# Substitutions in an antibody against a YlxR family protein

The target is a YlxR family protein from a Clostridiaceae bacterium.

Target sequence: MCAGCRERFEKTSMIRVARSPEGSAMYDPTKRITGRGAYLCYNRKCIDIARKRRALERALKVNIPDSLWEELGRALEEHTADEVIGSDCRSNTK

Starting antibody Fv, numbered sequentially along each chain: VH: QVQLVQSGAEVKKPGASVKVSCKASGYTFIHQVIGWFRQAPGQGLEWIGDIIIRYGYINYNEIFKGKATMTADTSTNTAYMELSSLRSEDTAVYYCSRLRPPSISDYWGQGTLVTVSS VL: DIQMTQRPDSLSASVGDRVTMSCKSSQSLYDSDLKKEMLTWYQQKPGQPPKLLIYWASNRASGVPDRFSGSGSGTDFTFTISSLQPEDIATYYCQNVLGPTLTFGQGTKVEIK

Co-folded model of the target and the binder:
């Protein structure tokens, strides 16, 4: 389930954010960082919704620095350029 | 064009160490995940581990923990994998690859033959 | 660790034949968060690195010919070459990408009669 739009899409690529063992948030492109994780759609609108709603802070119970939100935006741009492996969230149409 | 170019073949004695390099070009290195694999002569593929370049975070195959070390140098866009305490069973071709999220190896280096013999 | 078993170990077929091989995992490879089967297929020709063919069990990678396809779910997966070509002589590997250990099958070697 996407932490931003809270939709479930079977065709949607997902971004994982993990809480490291040291208690900081990290973008997890591998899905294998040990610890609690939360997911967002590979989609600018879902990232923006999650940021405004503090969805990652609630899900991971840690502060999420502005630098991490910026990193997720760059990861989206990079994966779009590398050929998208999924479809956007339902809320993407706005 | 995305490319991964590995260092040349190595011949080592048992007990030595080897460090294989993997130079990346054609994409933004800091955003990548580089995986390391090996293949013994006539055998299948084995995953050693992968490194998330931005954080230096390593996902290990448990059997290589303590034996393999993975690092990266962002100033040269080069990933490294070092094996210690080499044995003849470590004779293999060693590959680096780029892992597209979540763990899909879409580009591979040319391979580095490491031969361990007494 | 999830064990991956491929069958057969090798096969010989004629040009134009339909070729099928299996890959079985000791545990389900379905990821309920992503709704994907976390299985990848590679082709490896002699003296070359592996080449990505199929990801998420059934999605062809960019530039991979239509004759290559994958199917299956859970623990049972199939890779098919609909019409074998001379350039398809290779060993084919499946890989668990669910993790935490990314394990490979032992490979299926394909030869031309």
């Amino acid at each position: 389930m996407c932490a931003g739009c809270r939709e479930r899409f079977e065709k949607t690529s997902m971004i994982r954010v993990a809480r490291s063992p040291e208690g900081s948030a990290m973008y997890d492109p591998t899905k294998r960082i040990t610890g609690r994780g939360a997911y967002l759609c590979y989609n600018r609108k879902c990232i923006d919704i999650a940021r405004k709603r503090r969805a990652l802070e609630r899900a991971l119970k840690v502060n999420i620095p502005d630098s991490l939100w910026e990193e997720l935006g760059r990861a989206l741009e990079e994966h779009t350029a590398d050929e998208v492996i999924g479809s956007d969230c339902r809320s993407n149409t706005k | 064009q995305v490319q991964l170019v590995q260092s040349g073949a190595e011949v080592k004695k048992p007990g030595a160490s080897v460090k294989v390099s993997c130079k990346a070009s054609g994409y933004t290195f800091i955003h990548q995940v580089i995986g390391w694999f090996r293949q013994a002569p006539g055998q299948g593929l084995e995953w050693i581990g992968d490194i998330i370049i931005r954080y230096g975070y390593i996902n290990y195959n448990e059997i290589f923990k303590g034996k393999a070390t993975m690092t990266a140098d962002t100033s040269t866009n080069t990933a490294y994998m070092e094996l210690s305490s080499l044995r003849s069973e470590d004779t293999a071709v060693y590959y680096c690859s780029r892992l597209r999220p979540p763990s899909i190896s879409d580009y591979w280096g040319q391979g580095t033959l490491v031969t361990v013999s007494s | 660790d999830i064990q991956m078993t491929q069958r057969p170990d090798s096969l010989s077929a004629s040009v134009g034949d339909r070729v099928t091989m299996s890959c079985k995992s000791s545990q389900s490879l379905y990821d309920s968060d992503l709704k994907k089967e976390m299985l990848t297929w590679y082709q490896q020709k002699p003296g070359q690195p592996p080449k990505l063919l199929i990801y998420w069990a059934s999605n062809r990678a960019s530039g991979v010919p239509d004759r290559f396809s994958g199917s299956g779910s859970g623990t049972d997966f199939t890779f098919t070459i609909s019409s074998l070509q001379p350039e398809d002589i290779a060993t084919y590997y499946c890989q668990n990408v669910l993790g935490p250990t990314l394990t490979f099958g032992q490979g299926t070697k394909v030869e031309i009669k």

All structures and binding outcomes here are predictions from modeled complexes, not measurements.

## Design 1

Q: What do heavy-chain His31→Phe (CDR-H1) and light-chain Asp33→Asn and Leu34→Glu (CDR-L1) do together?

A: They are expected to enhance affinity, and this becomes the parent, the design that subsequent substitutions build on. Leu34 lay against target Met14 and Lys31; Glu34 meets Ser13 and forms a salt bridge with Lys31, a plausible gain. Phe31 keeps histidine's contact with target Arg74, while Asn33 loosens contact with target Tyr39. No substitution can be credited alone.

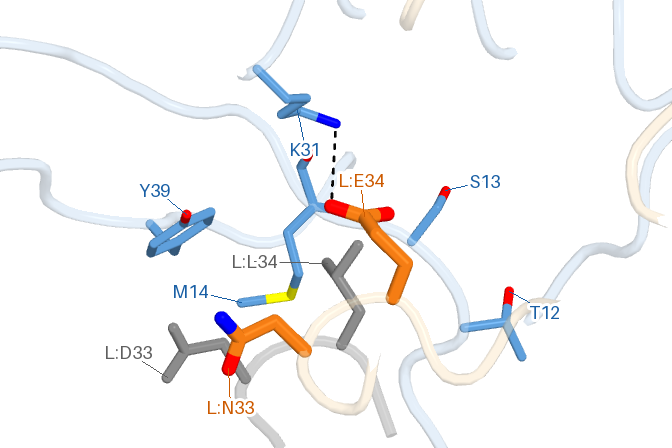
Light-chain Leu34→Glu and Asp33→Asn near target Lys31 and Tyr39, with old side chains gray, new ones orange and target residues blue. Each close-up shows one of several predicted models, with close polar atoms joined by dashes; the text follows the consensus of the predictions, so the two can differ.

## Design 2

Q: How does light-chain Lys35→Met in CDR-L1 fare?

A: Predicted affinity is essentially unchanged, so the parent stays. Lysine grazed target Lys11 and methionine rests against Glu10, suggesting that this positive charge matters little.

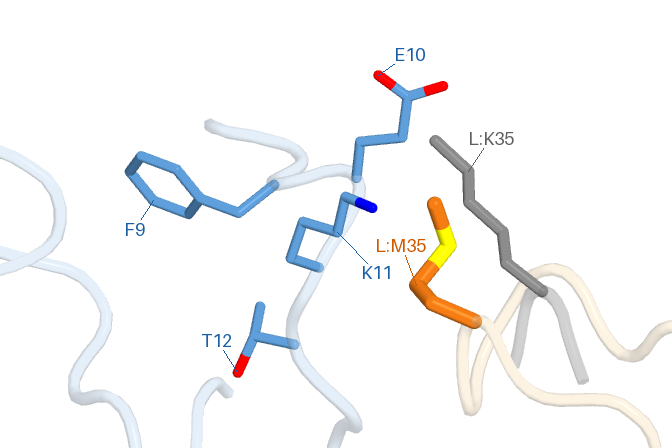
Light-chain Lys35→Met beside target Glu10 and Lys11.

## Design 3

Q: What about heavy-chain Phe31→Gly with light-chain Asn59→Arg (CDR-L2) and Leu102→Ala (CDR-L3)?

A: The combination is computed to be strongly unfavorable and is dropped. Gly31 loses target Arg74, Ala102 retains little of leucine's contact with target Arg32, and the pose shifts. Position 59, previously out of contact, only brushes target Asp82. Trimming two hydrophobic side chains probably costs packing.

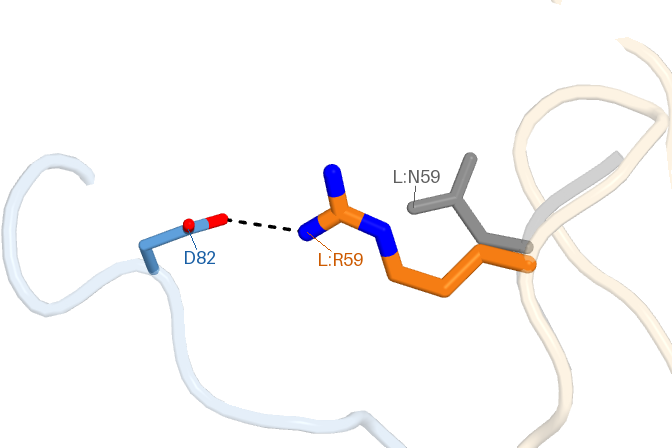
Light-chain Asn59→Arg near target Asp82, with the old binder overlaid on the new pose.

## Design 4

Q: What happens with heavy-chain Arg54→Ser in CDR-H2?

A: This substitution is expected to reduce affinity and is not kept. Arginine formed a salt bridge with Glu71 on a target helix. Serine, apparently too short, makes no lasting contact, and the antibody shifts.

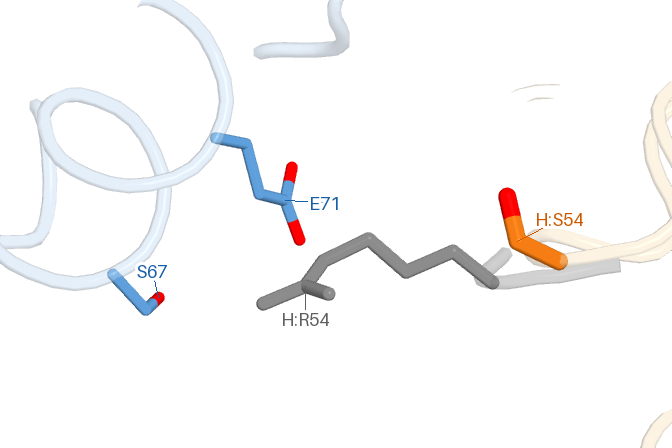
Heavy-chain Arg54→Ser near target Ser67 and Glu71.

## Design 5

Q: How do heavy-chain Arg100→Asp (CDR-H3) and light-chain Glu34→Asp and Lys36→Arg (CDR-L1) compare with the parent?

A: Together they are computed to be unfavorable, so the parent stands. Asp100 replaces a salt bridge to target Asp82 with like charges side by side, the likeliest cost. Asp34 preserves the bridge to target Lys31, and Arg36 hydrogen-bonds to the target's Lys11 backbone, where lysine had no steady contact.

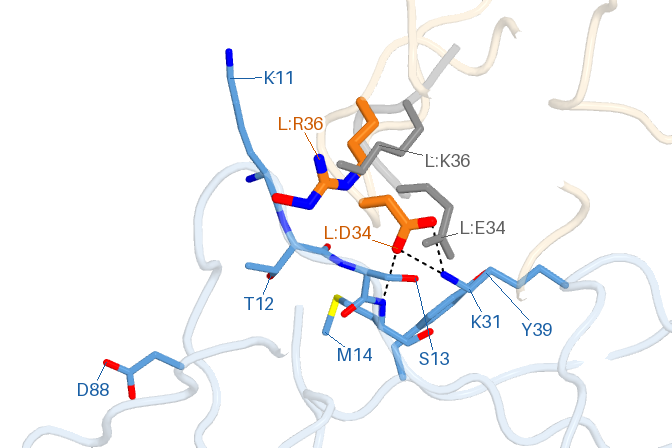
Light-chain Glu34→Asp and Lys36→Arg near target Lys11, Met14 and Lys31.

## Design 6

Q: What comes of heavy-chain Phe31→Ile with light-chain Lys36→Ile and Arg60→Pro (CDR-L2)?

A: The set is computed to be about neutral and is not carried forward. Ile31 keeps target Arg74 and adds Glu78, hinting that a nonaromatic hydrophobe can serve here. Ile36 reaches target Lys11, while position 60 stays clear of the target.

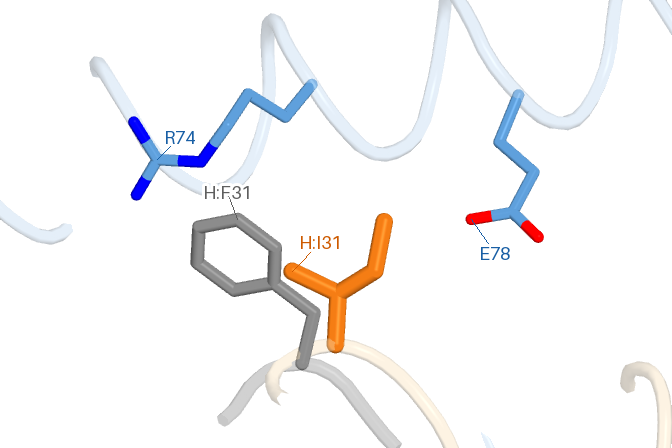
Heavy-chain Phe31→Ile beside target Arg74 and Glu78.

## Design 7

Q: What follows from heavy-chain Tyr57→Val (CDR-H2) and Pro101→Tyr (CDR-H3), plus light-chain Lys36→Val?

A: A large reduction in affinity is expected, and the parent remains. The complex cannot be modeled reliably, so the new contacts are unknown. Tyr57 had covered target Met26 and Ile33 and hydrogen-bonded to the Thr34 backbone, while Pro101 sat against target Pro29. Either loss could matter.

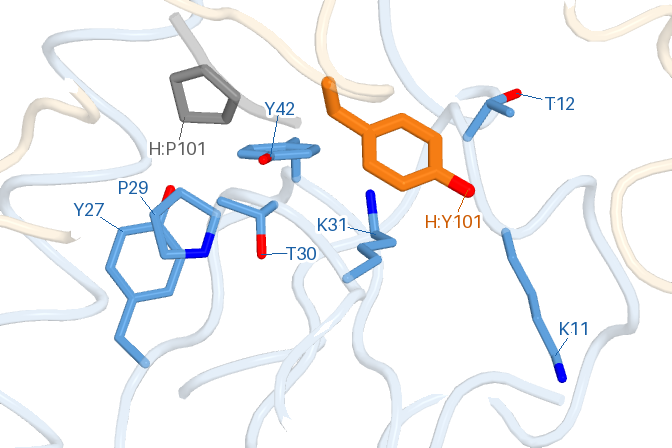
Heavy-chain Pro101→Tyr near target Pro29, Thr30 and Lys31.

## Design 8

Q: How do heavy-chain Arg54→Trp and Tyr57→Met fare with light-chain Asn33→Tyr?

A: They are computed to be strongly unfavorable and are discarded. Trp54 touches target Glu71 without the salt bridge, and Met57 still covers target Met26 and Ile33 but has no hydroxyl for Thr34. Tyr33 increases contact with target Tyr39, yet packing apparently cannot replace the two polar links.

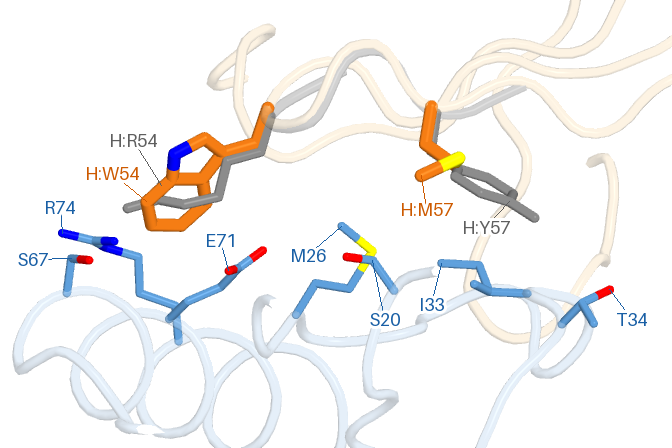
Heavy-chain Tyr57→Met and Arg54→Trp near target Met26, Ile33, Thr34 and Glu71.

## Design 9

Q: What about heavy-chain Arg54→Tyr with light-chain Glu34→Leu and Lys36→Arg?

A: These substitutions are expected to reduce affinity, leaving the parent in place. Tyr54 hydrogen-bonds to target Glu71, Leu34 lies against target Lys31 and Tyr39, and Arg36 again finds target Lys11. However, the bridges to Glu71 and Lys31 vanish, and the shifted pose loses heavy-chain Tyr57's bond to target Thr34, all possible costs.

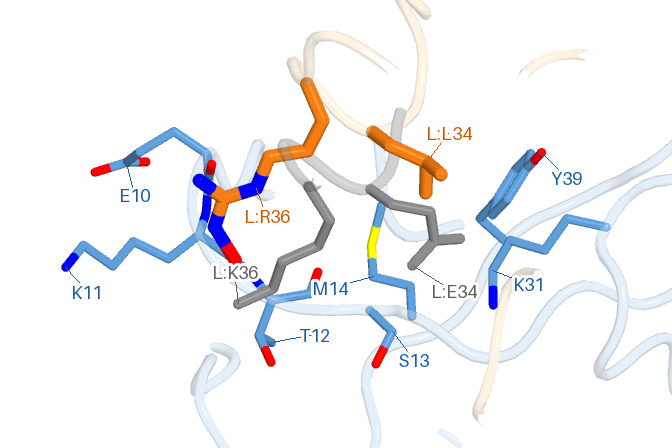
Light-chain Glu34→Leu and Lys36→Arg near target Lys11, Lys31 and Tyr39.

## Design 10

Q: What does light-chain Pro100→Glu in CDR-L3 do?

A: It is computed to be unfavorable and is left behind. Like proline, glutamate only skims target Arg32, forming no salt bridge. Heavy-chain Pro102 loses contact with target Lys31, but the local contacts offer no clear explanation.

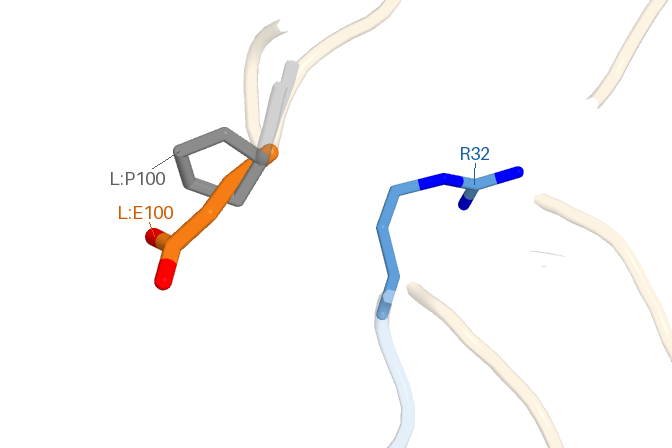
Light-chain Pro100→Glu near target Arg32.

## Design 11

Q: What results from heavy-chain Leu99→Arg (CDR-H3) with light-chain Glu34→Gly and Asn59→Tyr?

A: Affinity is expected to fall sharply, so the parent is retained. Gly34 gives up the bridge to target Lys31, Arg99 loses leucine's slight contact with target Arg32, and position 59 remains out of contact. As the pose shifts, heavy-chain Ser103 and light-chain Leu102 also release Arg32, probably loosening the hold on this loop.

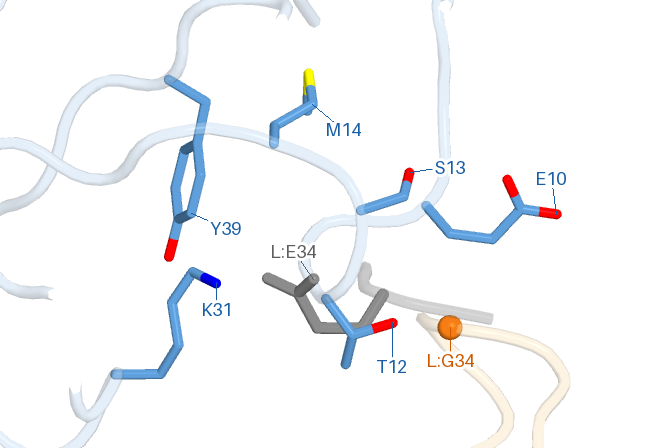
Light-chain Glu34→Gly near target Glu10, Thr12 and Lys31.

## Design 12

Q: How does heavy-chain Arg54→His fare with light-chain Lys35→Gly and Lys36→Arg?

A: The trio is computed to be favorable and becomes the parent. His54 trades the salt bridge to target Glu71 for a hydrogen bond, and Gly35, like lysine, makes only faint contact. Arg36 bonds to the target's Lys11 backbone and bridges to Asp88. Since Arg36 also appeared in designs 5 and 9, its benefit, if any, seems to depend on context.

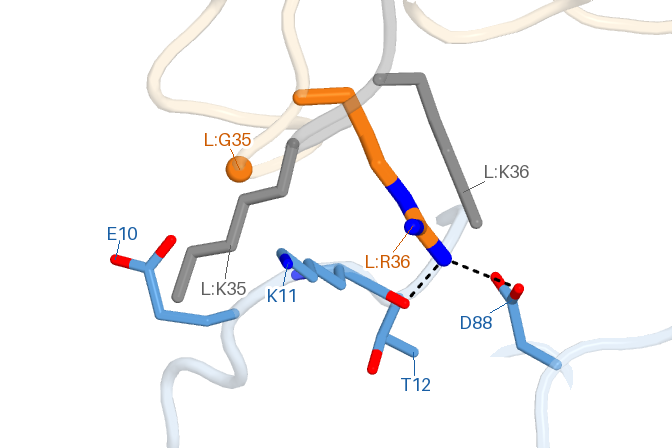
Light-chain Lys36→Arg and Lys35→Gly near target Glu10, Lys11 and Asp88.

## Design 13

Q: What happens with heavy-chain Tyr57→Glu plus light-chain Gly99→Asn and Leu102→Gly in CDR-L3?

A: This design is computed to be strongly unfavorable and is set aside. No dependable binding arrangement emerges. The substitutions remove the ring against target Ile33 and the leucine against target Arg32, which Gly99 had grazed. Burying a charge beside Ile33 would plausibly be costly too.

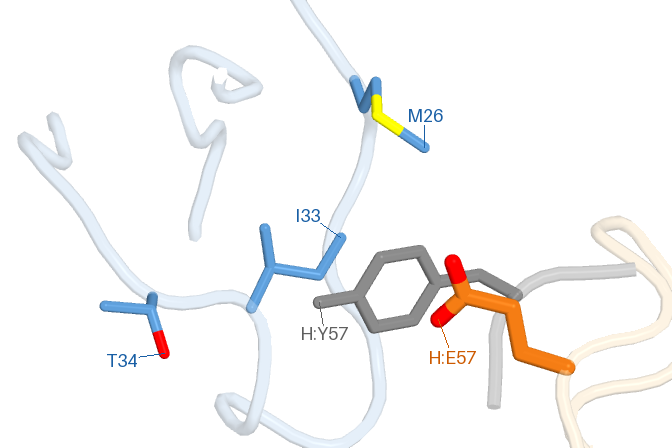
Heavy-chain Tyr57→Glu near target Met26, Ile33 and Thr34.

## Design 14

Q: What about heavy-chain Leu99→Gln with light-chain Tyr30→Gln (CDR-L1) and Tyr55→Asn (framework)?

A: Reduced affinity is expected, and the parent holds. Tyr30 had hydrogen-bonded to target Glu10, and Tyr55 had engaged target Ile85 and the Gly86 backbone; the shorter amides apparently cannot reach. Gln99 still just brushes target Arg32, and light-chain Glu34 loses its bridge to target Lys31.

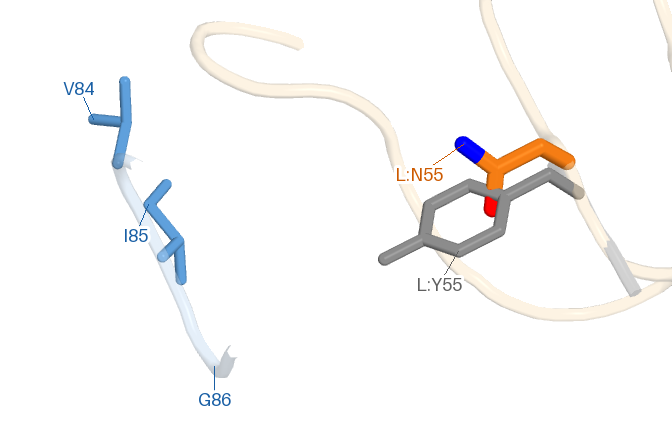
Light-chain Tyr55→Asn near target Val84, Ile85 and Gly86.

## Design 15

Q: How do heavy-chain Phe29→Ile (CDR-H1) and Asp50→Phe (CDR-H2) fare with light-chain Tyr55→Leu?

A: They are expected to reduce affinity greatly and are not adopted. Phe50 contacts target Thr30 and Arg32 but removes the salt bridge to Arg32, probably the main cost. Ile29 largely loses target Glu78, while Leu55 keeps target Ile85 without the bond to Gly86.

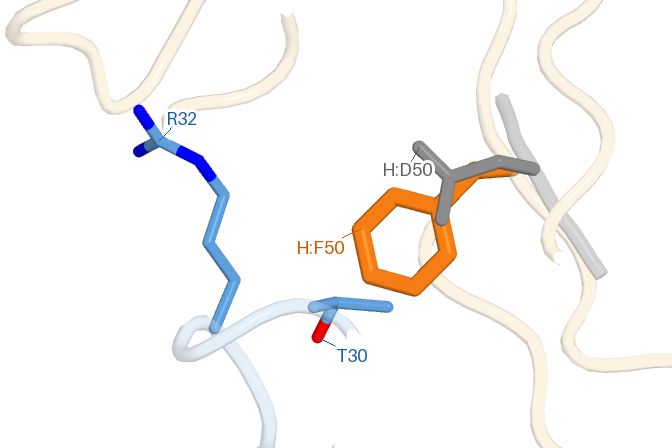
Heavy-chain Asp50→Phe beside target Thr30 and Arg32.

## Design 16

Q: What does heavy-chain Ile30→Phe in CDR-H1 do?

A: This substitution is expected to enhance affinity, making it the parent. Both residues lie against target Arg74 and bond to Glu78 through their own backbone, but a flat ring may suit arginine better. Elsewhere, heavy-chain Tyr27 gains target Arg90, and heavy-chain Arg100 and light-chain Ser62 gain target Ile85.

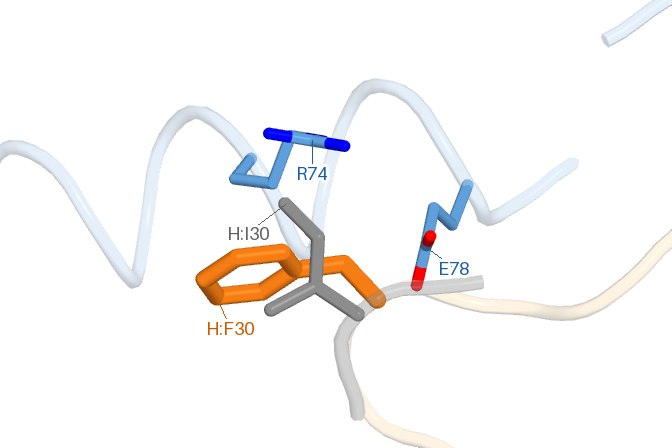
Heavy-chain Ile30→Phe beside target Arg74 and Glu78.

## Design 17

Q: What comes of heavy-chain Asn59→Asp in CDR-H2?

A: It is computed to be strongly unfavorable and is dropped. Aspartate gains a salt bridge to target Arg32 but loses asparagine's hydrogen bond to Thr30, and heavy-chain Tyr57 lets go of target Thr34. With heavy-chain Asp50 already pairing with Arg32, a second acid may disturb the network.

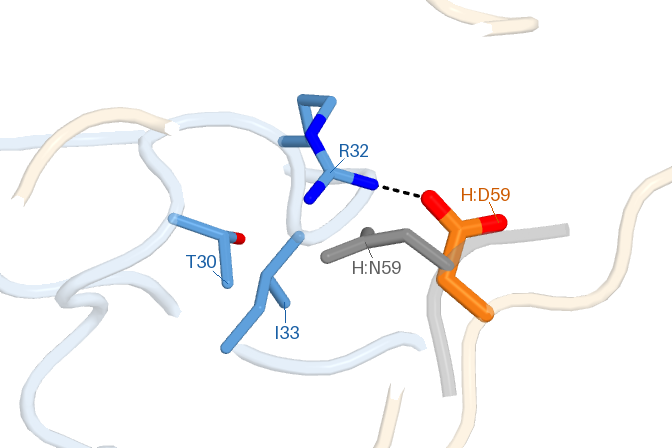
Heavy-chain Asn59→Asp near target Thr30, Arg32 and Ile33.

## Design 18

Q: How does heavy-chain Tyr107→Leu in CDR-H3 fare?

A: No appreciable change in affinity is expected, and the parent stays. Tyrosine only skimmed target Gly86, Ser87 and Asp88, so leucine's lack of contact probably costs little.

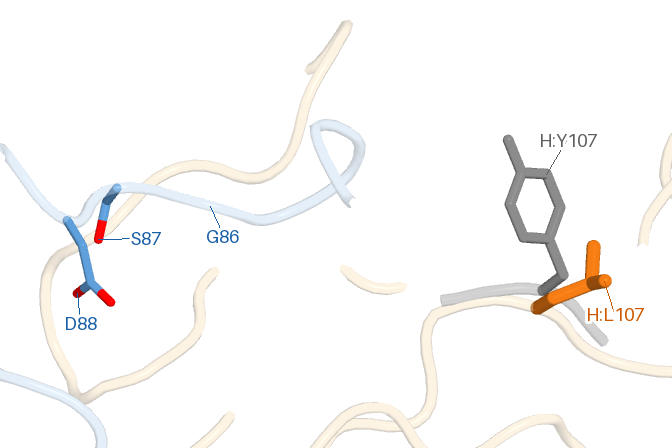
Heavy-chain Tyr107→Leu near target Gly86, Ser87 and Asp88.

## What this target wants

Design 16 is the best overall, with a confidently modeled interface and far better predicted binding than the start. It carries heavy-chain Ile30→Phe, His31→Phe and Arg54→His, and light-chain Asp33→Asn, Leu34→Glu, Lys35→Gly and Lys36→Arg.

Final sequence: VH: QVQLVQSGAEVKKPGASVKVSCKASGYTFFFQVIGWFRQAPGQGLEWIGDIIIHYGYINYNEIFKGKATMTADTSTNTAYMELSSLRSEDTAVYYCSRLRPPSISDYWGQGTLVTVSS VL: DIQMTQRPDSLSASVGDRVTMSCKSSQSLYDSNEGREMLTWYQQKPGQPPKLLIYWASNRASGVPDRFSGSGSGTDFTFTISSLQPEDIATYYCQNVLGPTLTFGQGTKVEIK

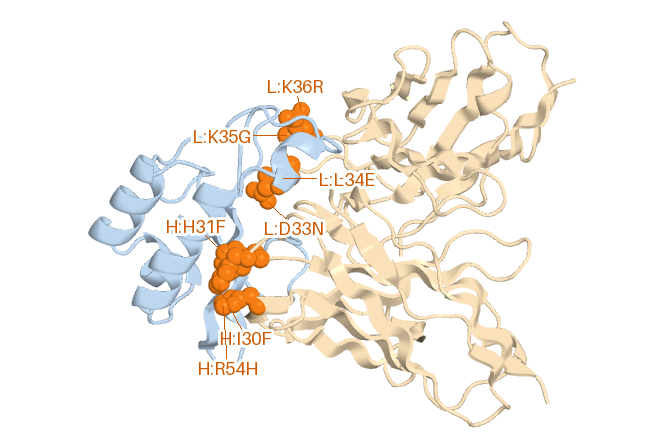
The whole final complex, with the target pale blue, the binder pale orange and side chains that differ from the start as orange spheres.

Around the target's Pro29–Thr34 loop, the predictions favor an acid at heavy-chain 50 and leucine at light-chain 102 for Arg32, neutral asparagine at heavy-chain 59 for Thr30, and an acid at light-chain 34 for Lys31. Heavy-chain Tyr57 supplies both a ring and a hydroxyl; every design replacing it is computed to be strongly unfavorable, though always alongside other substitutions.

On the target's Glu71–Glu78 helix, they favor bulky hydrophobes at heavy-chain 29 to 31, especially phenylalanine at 30, and histidine or arginine at heavy-chain 54. Light-chain Tyr30 and Tyr55 appear worth keeping for target Glu10 and Ile85, while light-chain 35 and heavy-chain 107 seem tolerant.

The predictions argue against shrinking contact residues to glycine, alanine or serine, trading polar links for packing alone, and adding acids at heavy-chain 59 or at position 100 of either chain.